User: Which surface of the target does this nanobody cover? The target is an arsenate reductase family protein from Lutibacter.

Target sequence: MKKMYHLKTCDTNRRILKEMDTSGYILQEIKTEPITVIELDELFALTNSYEVLFSRKAKKFKQMDLKNQVLTEKDYRQLILDEYTFLKRPVIINEQEVYVGNTKKRVDINQNIGIKK

Starting nanobody: QVQLVESGGGLVQPGGSLRLSCAASGFSVSVYGMGWFRQDPGKEREFVAALGGIDGSTAYADSVKGRFTISRDNAKNTLYLQMNNPKPEDTAVYYCARYDGSRISDNEKSVTYWGQGTQVTVSS

Here is the predicted structure of the unmutated complex.
Amino acid sequence: MKKMYHLKTCDTNRRILKEMDTSGYILQEIKTEPITVIELDELFALTNSYEVLFSRKAKKFKQMDLKNQVLTEKDYRQLILDEYTFLKRPVIINEQEVYVGNTKKRVDINQNIGIKK
Amino acid sequence: QVQLVESGGGLVQPGGSLRLSCAASGFSVSVYGMGWFRQDPGKEREFVAALGGIDGSTAYADSVKGRFTISRDNAKNTLYLQMNNPKPEDTAVYYCARYDGSRISDNEKSVTYWGQGTQVTVSS
Repeated sequence: MKKMYHLKTCDTNRRILKEMDTSGYILQEIKTEPITVIELDELFALTNSYEVLFSRKAKKFKQMDLKNQVLTEKDYRQLILDEYTFLKRPVIINEQEVYVGNTKKRVDINQNIGIKK
Repeated sequence: QVQLVESGGGLVQPGGSLRLSCAASGFSVSVYGMGWFRQDPGKEREFVAALGGIDGSTAYADSVKGRFTISRDNAKNTLYLQMNNPKPEDTAVYYCARYDGSRISDNEKSVTYWGQGTQVTVSS
């Protein structure tokens, strides 16, 4: 499966969409179509971590004072499901490979991706 | 393992005050919606108050609105119910509740975890 989760208003996401051949990709804009339970758990199967998918840059992260709290993997999962700004972006799936975040440098998630961030 | 442990119940005089606590473990109280329900013997559990996870929204049963306040302390991972000006009809076992996500509901069937309860008795 080839899929990209993106945010239309994010400059980094716009640049990737211009630079990347997205033919054959399913594009999902996460503000208008938030990630579902099934979709997030499919990402977890590739990353072996919800925390890797979790954005600390979200405004809600500061507002809820999450920096000072001990969060579990299930907490990260629930936060991402309940608030779209907690999903890192973009998230790019190319078959069994997943790339998360920064567009100038791909996150190199090797075959053992549960160990890599 | 999710655990909810209530404390702070007891005997209170009408017009006094009492604060119930619910110590949570296995999850963060800031992430999930949480609430208080109460039950008289032989009756169904009734909604008292709830506090949303992410949005921090509150809901109160009409019978307690203006008198009870729900709150949480994220550092202590604890939910509170401040009971001001209690009345004899507030006598019940009070249960701490956690919902399945950040959203709250007055329907007990939306609760996924319950505490064991704490007795509050308002003298008549």

Model: It covers a largely helical patch where the target's hydrophobic Met64 and Leu79 lie among polar and charged residues. All structures and binding effects here are computed predictions rather than measurements. Numbering runs sequentially along each chain, not by an antibody scheme.

In the binder's CDR1 loop, Ser28 and Ser30 hydrogen-bond to target Gln69, Val31 rests against Asp75, Gln78 and Leu79, and Tyr32 meets Gln78. Ile54 in CDR2 covers target Lys60, Met64, Leu79 and Asp82. Ser102 in CDR3 hydrogen-bonds to target Asp82, and framework Asn74 touches Gln69.

User: What happens on changing the binder's serine 28 to arginine and glycine 101 to aspartate?

Model: The variant scores below the start. Ser28 bonded to target Gln69, while Gly101 in CDR3 grazed Gln78 and Asp82. No reliable pose emerges, so repulsion between the new aspartate and Asp82 is only a possibility.

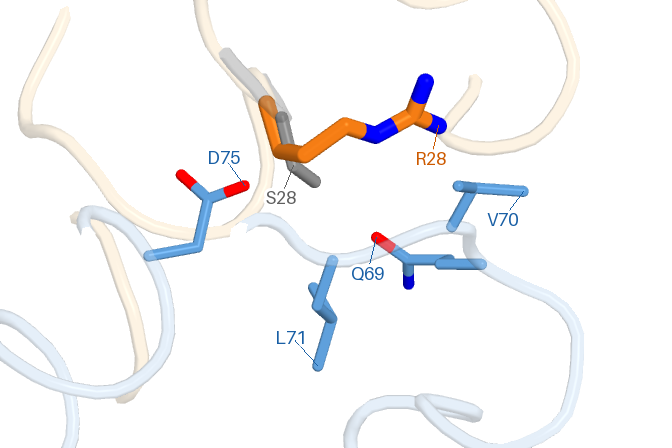
Serine 28 to arginine near target Gln69 and Asp75, with the old side chain gray, the new one orange and target residues blue. Only one of the repeated predictions is pictured each time, with dashes for its possible hydrogen bonds; the text counts only contacts that most of the models share.

User: How about serine 28 to alanine, serine 30 to tryptophan, isoleucine 54 to valine and serine 102 to phenylalanine?

Model: This ranks far lower than the start. Three hydroxyls that bonded to target Gln69 or Asp82 disappear together, but the pose is uncertain and no single change can be blamed.

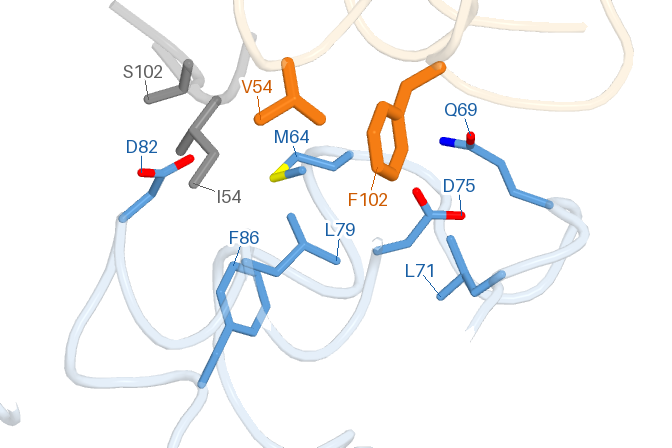
Isoleucine 54 to valine and serine 102 to phenylalanine, with target Met64, Leu79 and Asp82.

User: And isoleucine 54 to tyrosine with isoleucine 104 to valine?

Model: The pair is predicted to improve binding and becomes the current lead. Tyr54 keeps target Lys60, Met64 and Asp82, gives up Leu79, and reaches Glu83 with a hydrogen bond. Binder Tyr32 gains a bond to the Lys74 backbone and contact with Asp75, while Ser102 retains only its side-chain bond to Asp82. Position 104 in CDR3 makes no lasting contact either way, so tyrosine's ring and polar tip are the likelier, though unproven, cause.

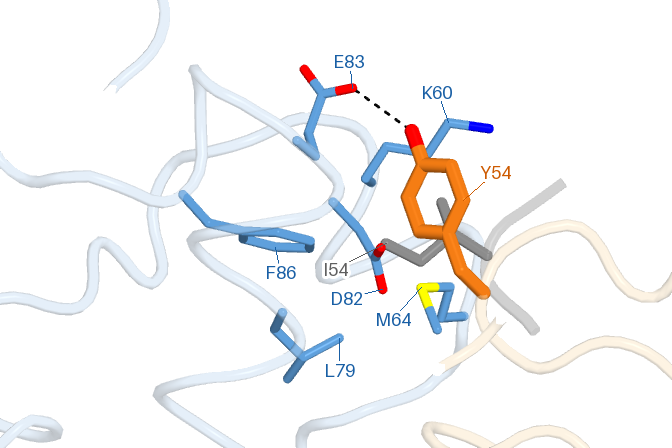
Isoleucine 54 to tyrosine, with target Lys60, Met64, Asp82 and Glu83.

User: What does tyrosine 32 to tryptophan do?

Model: It scores far below the current lead. Tyr32 bonded to the target's Lys74 backbone and lay against Asp75 and Gln78. With tryptophan this sequence has no dependable pose, so contacts cannot explain the drop.

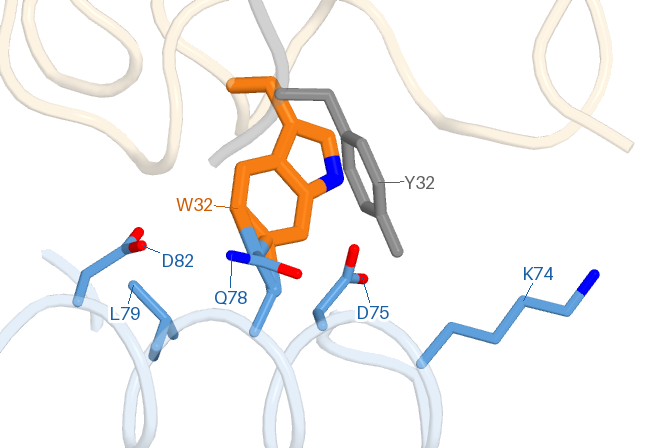
Tyrosine 32 to tryptophan, with target Lys74, Asp75 and Gln78.

User: Tyrosine 32 to lysine, with serine 102 to asparagine?

Model: That is far inferior by the score. It removes the ring lying on target Gln78 and the hydroxyl bonding to Asp82, and the replacements cannot be placed reliably.

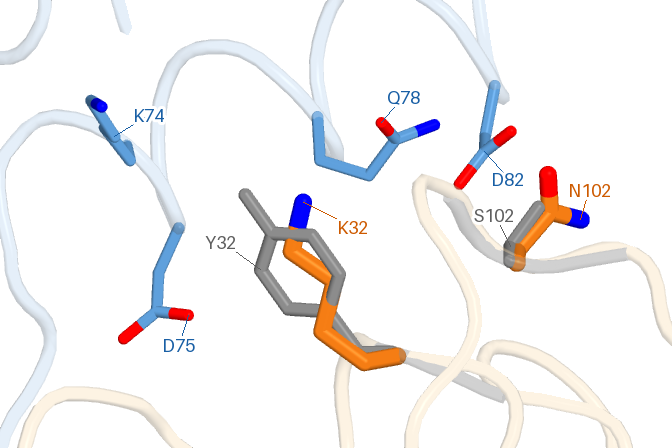
Tyrosine 32 to lysine and serine 102 to asparagine, overlaid on the earlier pose near target Gln78 and Asp82.

User: What about phenylalanine 27 to tyrosine, valine 31 to glycine, tyrosine 54 to histidine and serine 102 to threonine?

Model: Together they are predicted to impair binding greatly, leaving no clear pose. Phe27 in CDR1 only brushed target Asp75, but the other three made steady contacts. Losing valine's nonpolar contact with target Leu79 may contribute.

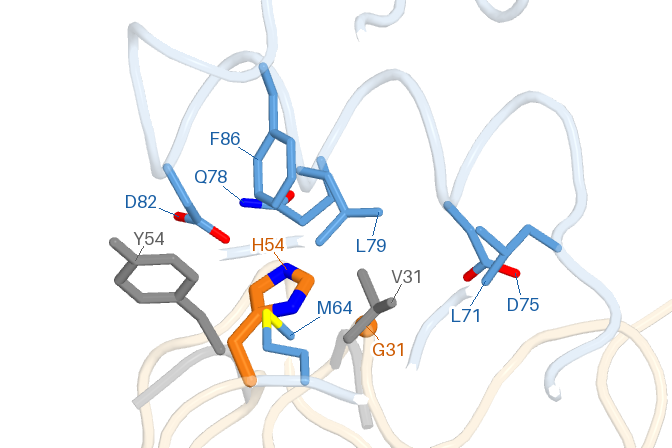
Tyrosine 54 to histidine and valine 31 to glycine, overlaid on the earlier pose near target Met64 and Leu79.

User: Serine 28 to histidine and valine 31 to alanine?

Model: This variant ranks far lower, with its placement unresolved. In the current lead, Ser28 bonds to target Gln69 and, through its backbone, Asp75. Histidine may disturb those bonds, and alanine offers Leu79 less surface than valine.

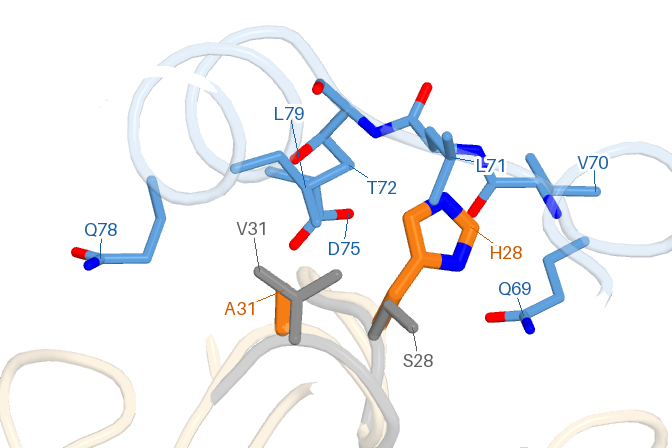
Valine 31 to alanine and serine 28 to histidine, overlaid on the earlier pose near target Gln69, Asp75 and Leu79.

User: Glycine 52 to glutamine, tyrosine 54 to isoleucine, valine 104 to threonine and aspartate 106 to tyrosine?

Model: The result is inferior by the score. Ile54 touches target Lys60 and Met64 but loses Asp82 and Glu83, a plausible cost, since the other changed positions make no steady contact. Elsewhere, binder Ser30 loses its bond to Gln69, while Tyr32 and Ser102 gain bonds to Asp75 and Asp82, respectively.

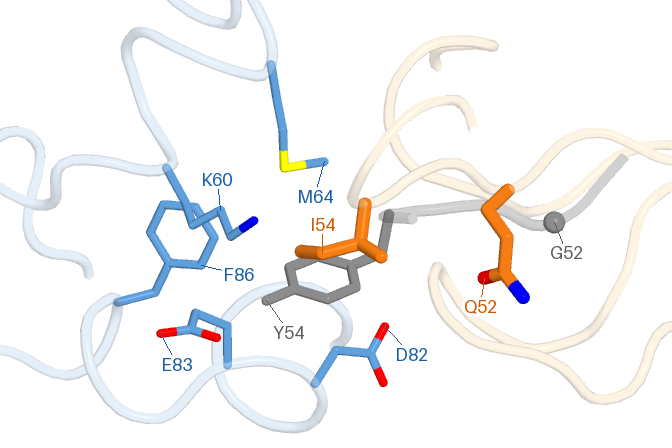
Tyrosine 54 to isoleucine and glycine 52 to glutamine, with target Lys60, Met64 and Glu83.

User: How do glycine 26 to proline and tyrosine 32 to histidine fare?

Model: They score far below the current lead, without a trustworthy pose. Gly26 skimmed target Thr72. Proline could constrain CDR1, and histidine may not reproduce tyrosine's bond to the Lys74 backbone.

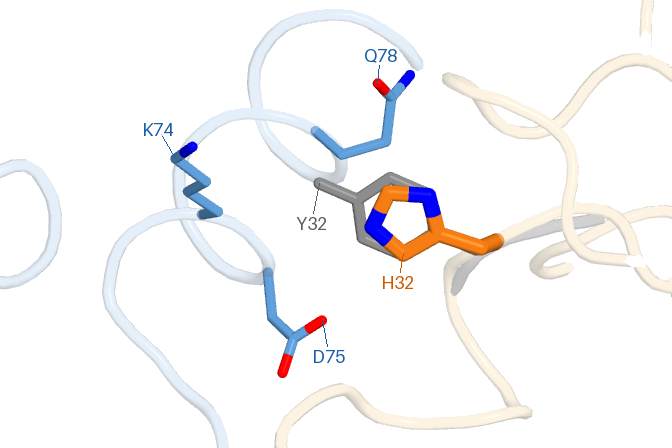
Tyrosine 32 to histidine, overlaid on the earlier pose near target Lys74, Asp75 and Gln78.

User: Tyrosine 54 to arginine and glycine 101 to asparagine?

Model: These are predicted to destabilize the complex severely. Arginine might seem suited to target Asp82 and Glu83, which Tyr54 touched, yet no convincing pose forms. Either the lost ring or added bulk at 101, beside target Gln78, could matter.

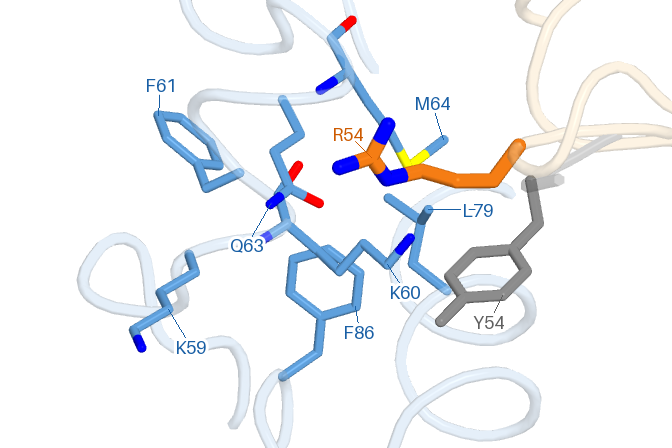
Tyrosine 54 to arginine, overlaid on the earlier pose near target Lys60 and Met64.

User: Glycine 26 to tyrosine, serine 30 to threonine, tyrosine 54 to lysine and serine 102 to valine?

Model: This set ranks far lower. It replaces side chains that bonded to target Gln69, Glu83 and Asp82, and the new arrangement is too uncertain to interpret.

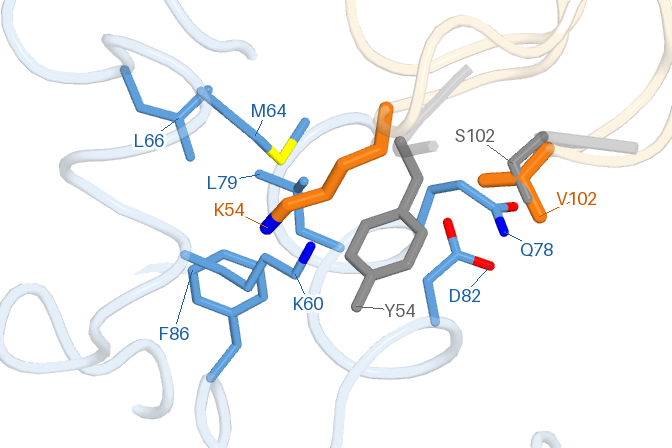
Tyrosine 54 to lysine and serine 102 to valine, overlaid on the earlier pose near target Lys60 and Asp82.

User: Phenylalanine 27 to tyrosine with serine 28 to threonine?

Model: The variant is far inferior by the score and has no settled pose. Both original residues met target Asp75, so this stretch may tolerate little, even an extra hydroxyl or methyl group.

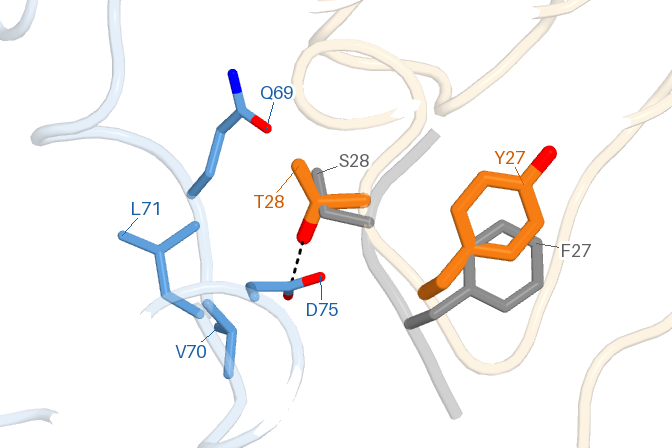
Serine 28 to threonine and phenylalanine 27 to tyrosine, with target Gln69 and Asp75.

User: And tyrosine 32 to phenylalanine with tyrosine 54 to isoleucine?

Model: That is predicted to impair binding sharply. The hydroxyls that bonded to the target's Lys74 backbone and Glu83 are gone, a possible explanation, though the new contacts are unknown.

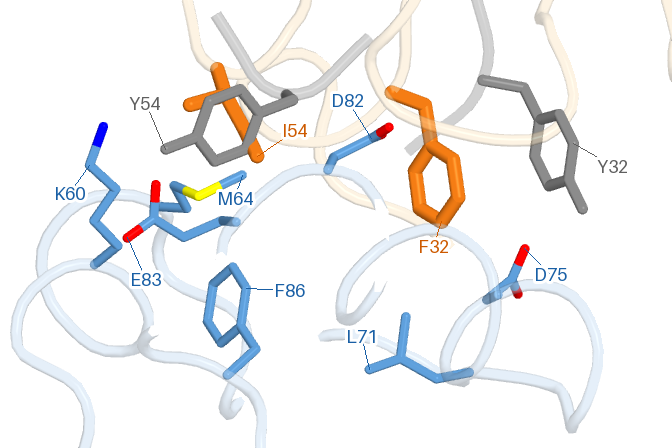
Tyrosine 54 to isoleucine and tyrosine 32 to phenylalanine, with target Met64, Asp75 and Glu83.

User: Serine 30 to alanine, tyrosine 32 to tryptophan, serine 102 to glycine and threonine 112 to aspartate?

Model: This scores far above the current lead, and all four changes carry forward. Trp32 lies against target Lys74 and Gln78 and hydrogen-bonds to Asp75, as suits a broad ring with an NH donor. Ala30 and Gly102 give up bonds to Gln69 and Asp82, and position 112 in CDR3 has no steady contact. Tryptophan alone scored poorly, so its value apparently depends on the accompanying changes, perhaps because smaller residues let the loops settle.

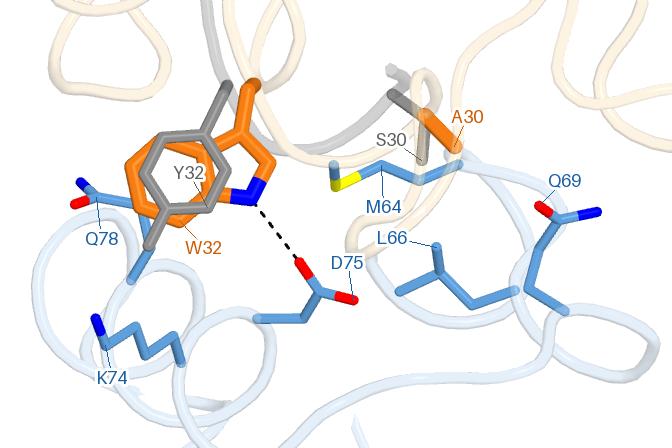
Tyrosine 32 to tryptophan and serine 30 to alanine, with target Gln69, Lys74, Asp75 and Gln78.

User: What about glycine 101 to proline?

Model: It ranks far lower and cannot be placed with confidence. Gly101 only grazed target Gln78, which suggests that CDR3 needs its small size or backbone freedom.

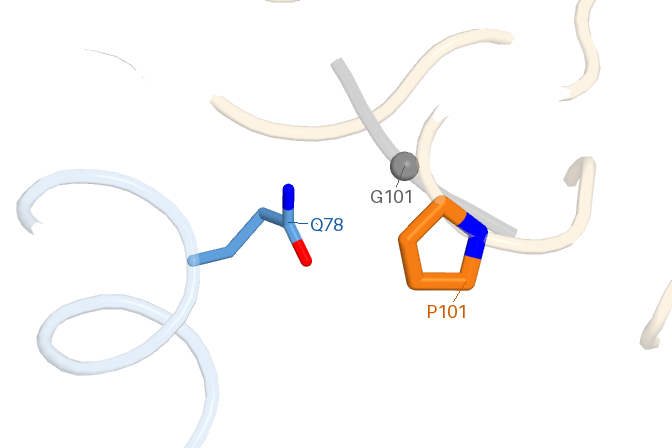
Glycine 101 to proline, with target Gln78.

User: Serine 28 to leucine?

Model: This is predicted to destabilize the complex greatly. Leucine touches target Gln69, Leu71 and Asp75 but loses serine's hydrogen bonds. Binder Tyr54 also loses its packing against Lys60 and its bond to Glu83. Nonpolar contact seems a poor substitute here.

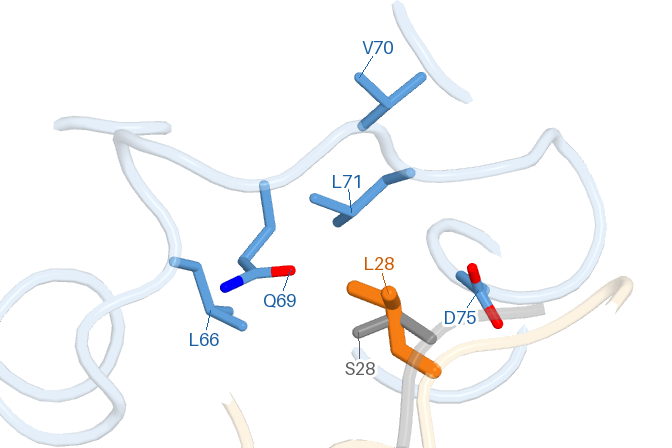
Serine 28 to leucine, with target Gln69, Leu71 and Asp75.

User: Asparagine 107 to tryptophan?

Model: It is superior by the score and becomes the current lead. Neither side chain at this CDR3 position steadily touches the target, but binder Arg103 now rests on target Asp82 and bonds to its backbone. The effect may be indirect, through loop shape.

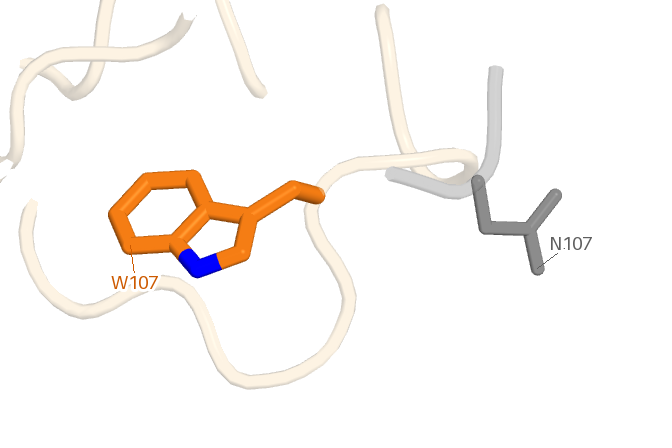
Asparagine 107 to tryptophan, with the old binder overlaid on the new pose and no target residue near enough to draw.

User: Tryptophan 32 to tyrosine, tyrosine 54 to phenylalanine, glycine 102 to serine and arginine 103 to glycine?

Model: The variant scores far below the current lead. Tyr32 bonds to the target's Lys74 backbone instead of Asp75. Phe54 still packs but loses the bonds to Lys60 and Glu83, and Gly103 lets go of Asp82. Ser102 regains its bond to Asp82, apparently too little compensation.

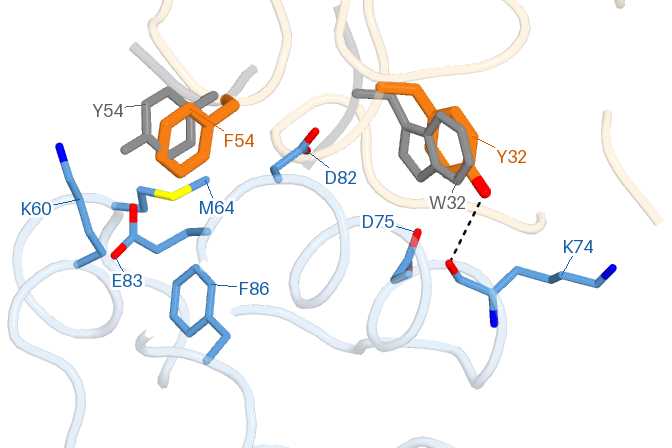
Tyrosine 54 to phenylalanine and tryptophan 32 to tyrosine, with target Lys60, Lys74, Asp75 and Glu83.

User: Which design ranks highest overall?

Model: The one carrying Ala30, Trp32, Tyr54, Gly102, Val104, Trp107 and Asp112. It ranks far above the start, with a confidently predicted interface.

Its sequence: QVQLVESGGGLVQPGGSLRLSCAASGFSVAVWGMGWFRQDPGKEREFVAALGGYDGSTAYADSVKGRFTISRDNAKNTLYLQMNNPKPEDTAVYYCARYDGGRVSDWEKSVDYWGQGTQVTVSS

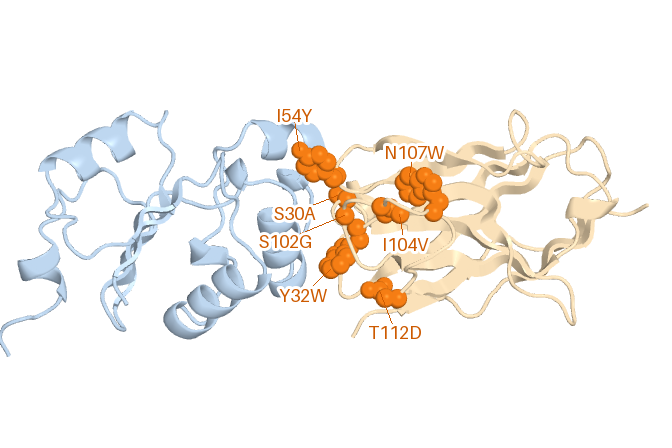
The whole final complex, with the target pale blue, the binder pale orange and side chains that differ from the start as orange spheres.

User: So what does this target want from a binder?

Model: The predictions favor aromatic side chains that also donate hydrogen bonds to the target's acids: Tyr54 to Glu83 and, with its accompanying changes, Trp32 to Asp75. They favor small, polar Ser28 at target Gln69, nonpolar Val31 against Leu79, and a CDR3 that brings Arg103 onto Asp82, apparently helped by Trp107. Small residues at binder positions 30 and 102 belong to the best combination, though their separate effects are unknown.

They disfavor leucine at 28 and proline at 101. Variants that otherwise replace Ser28 or Gly101, shrink Val31 or replace Tyr54 also rank lower, although that evidence comes from combined changes.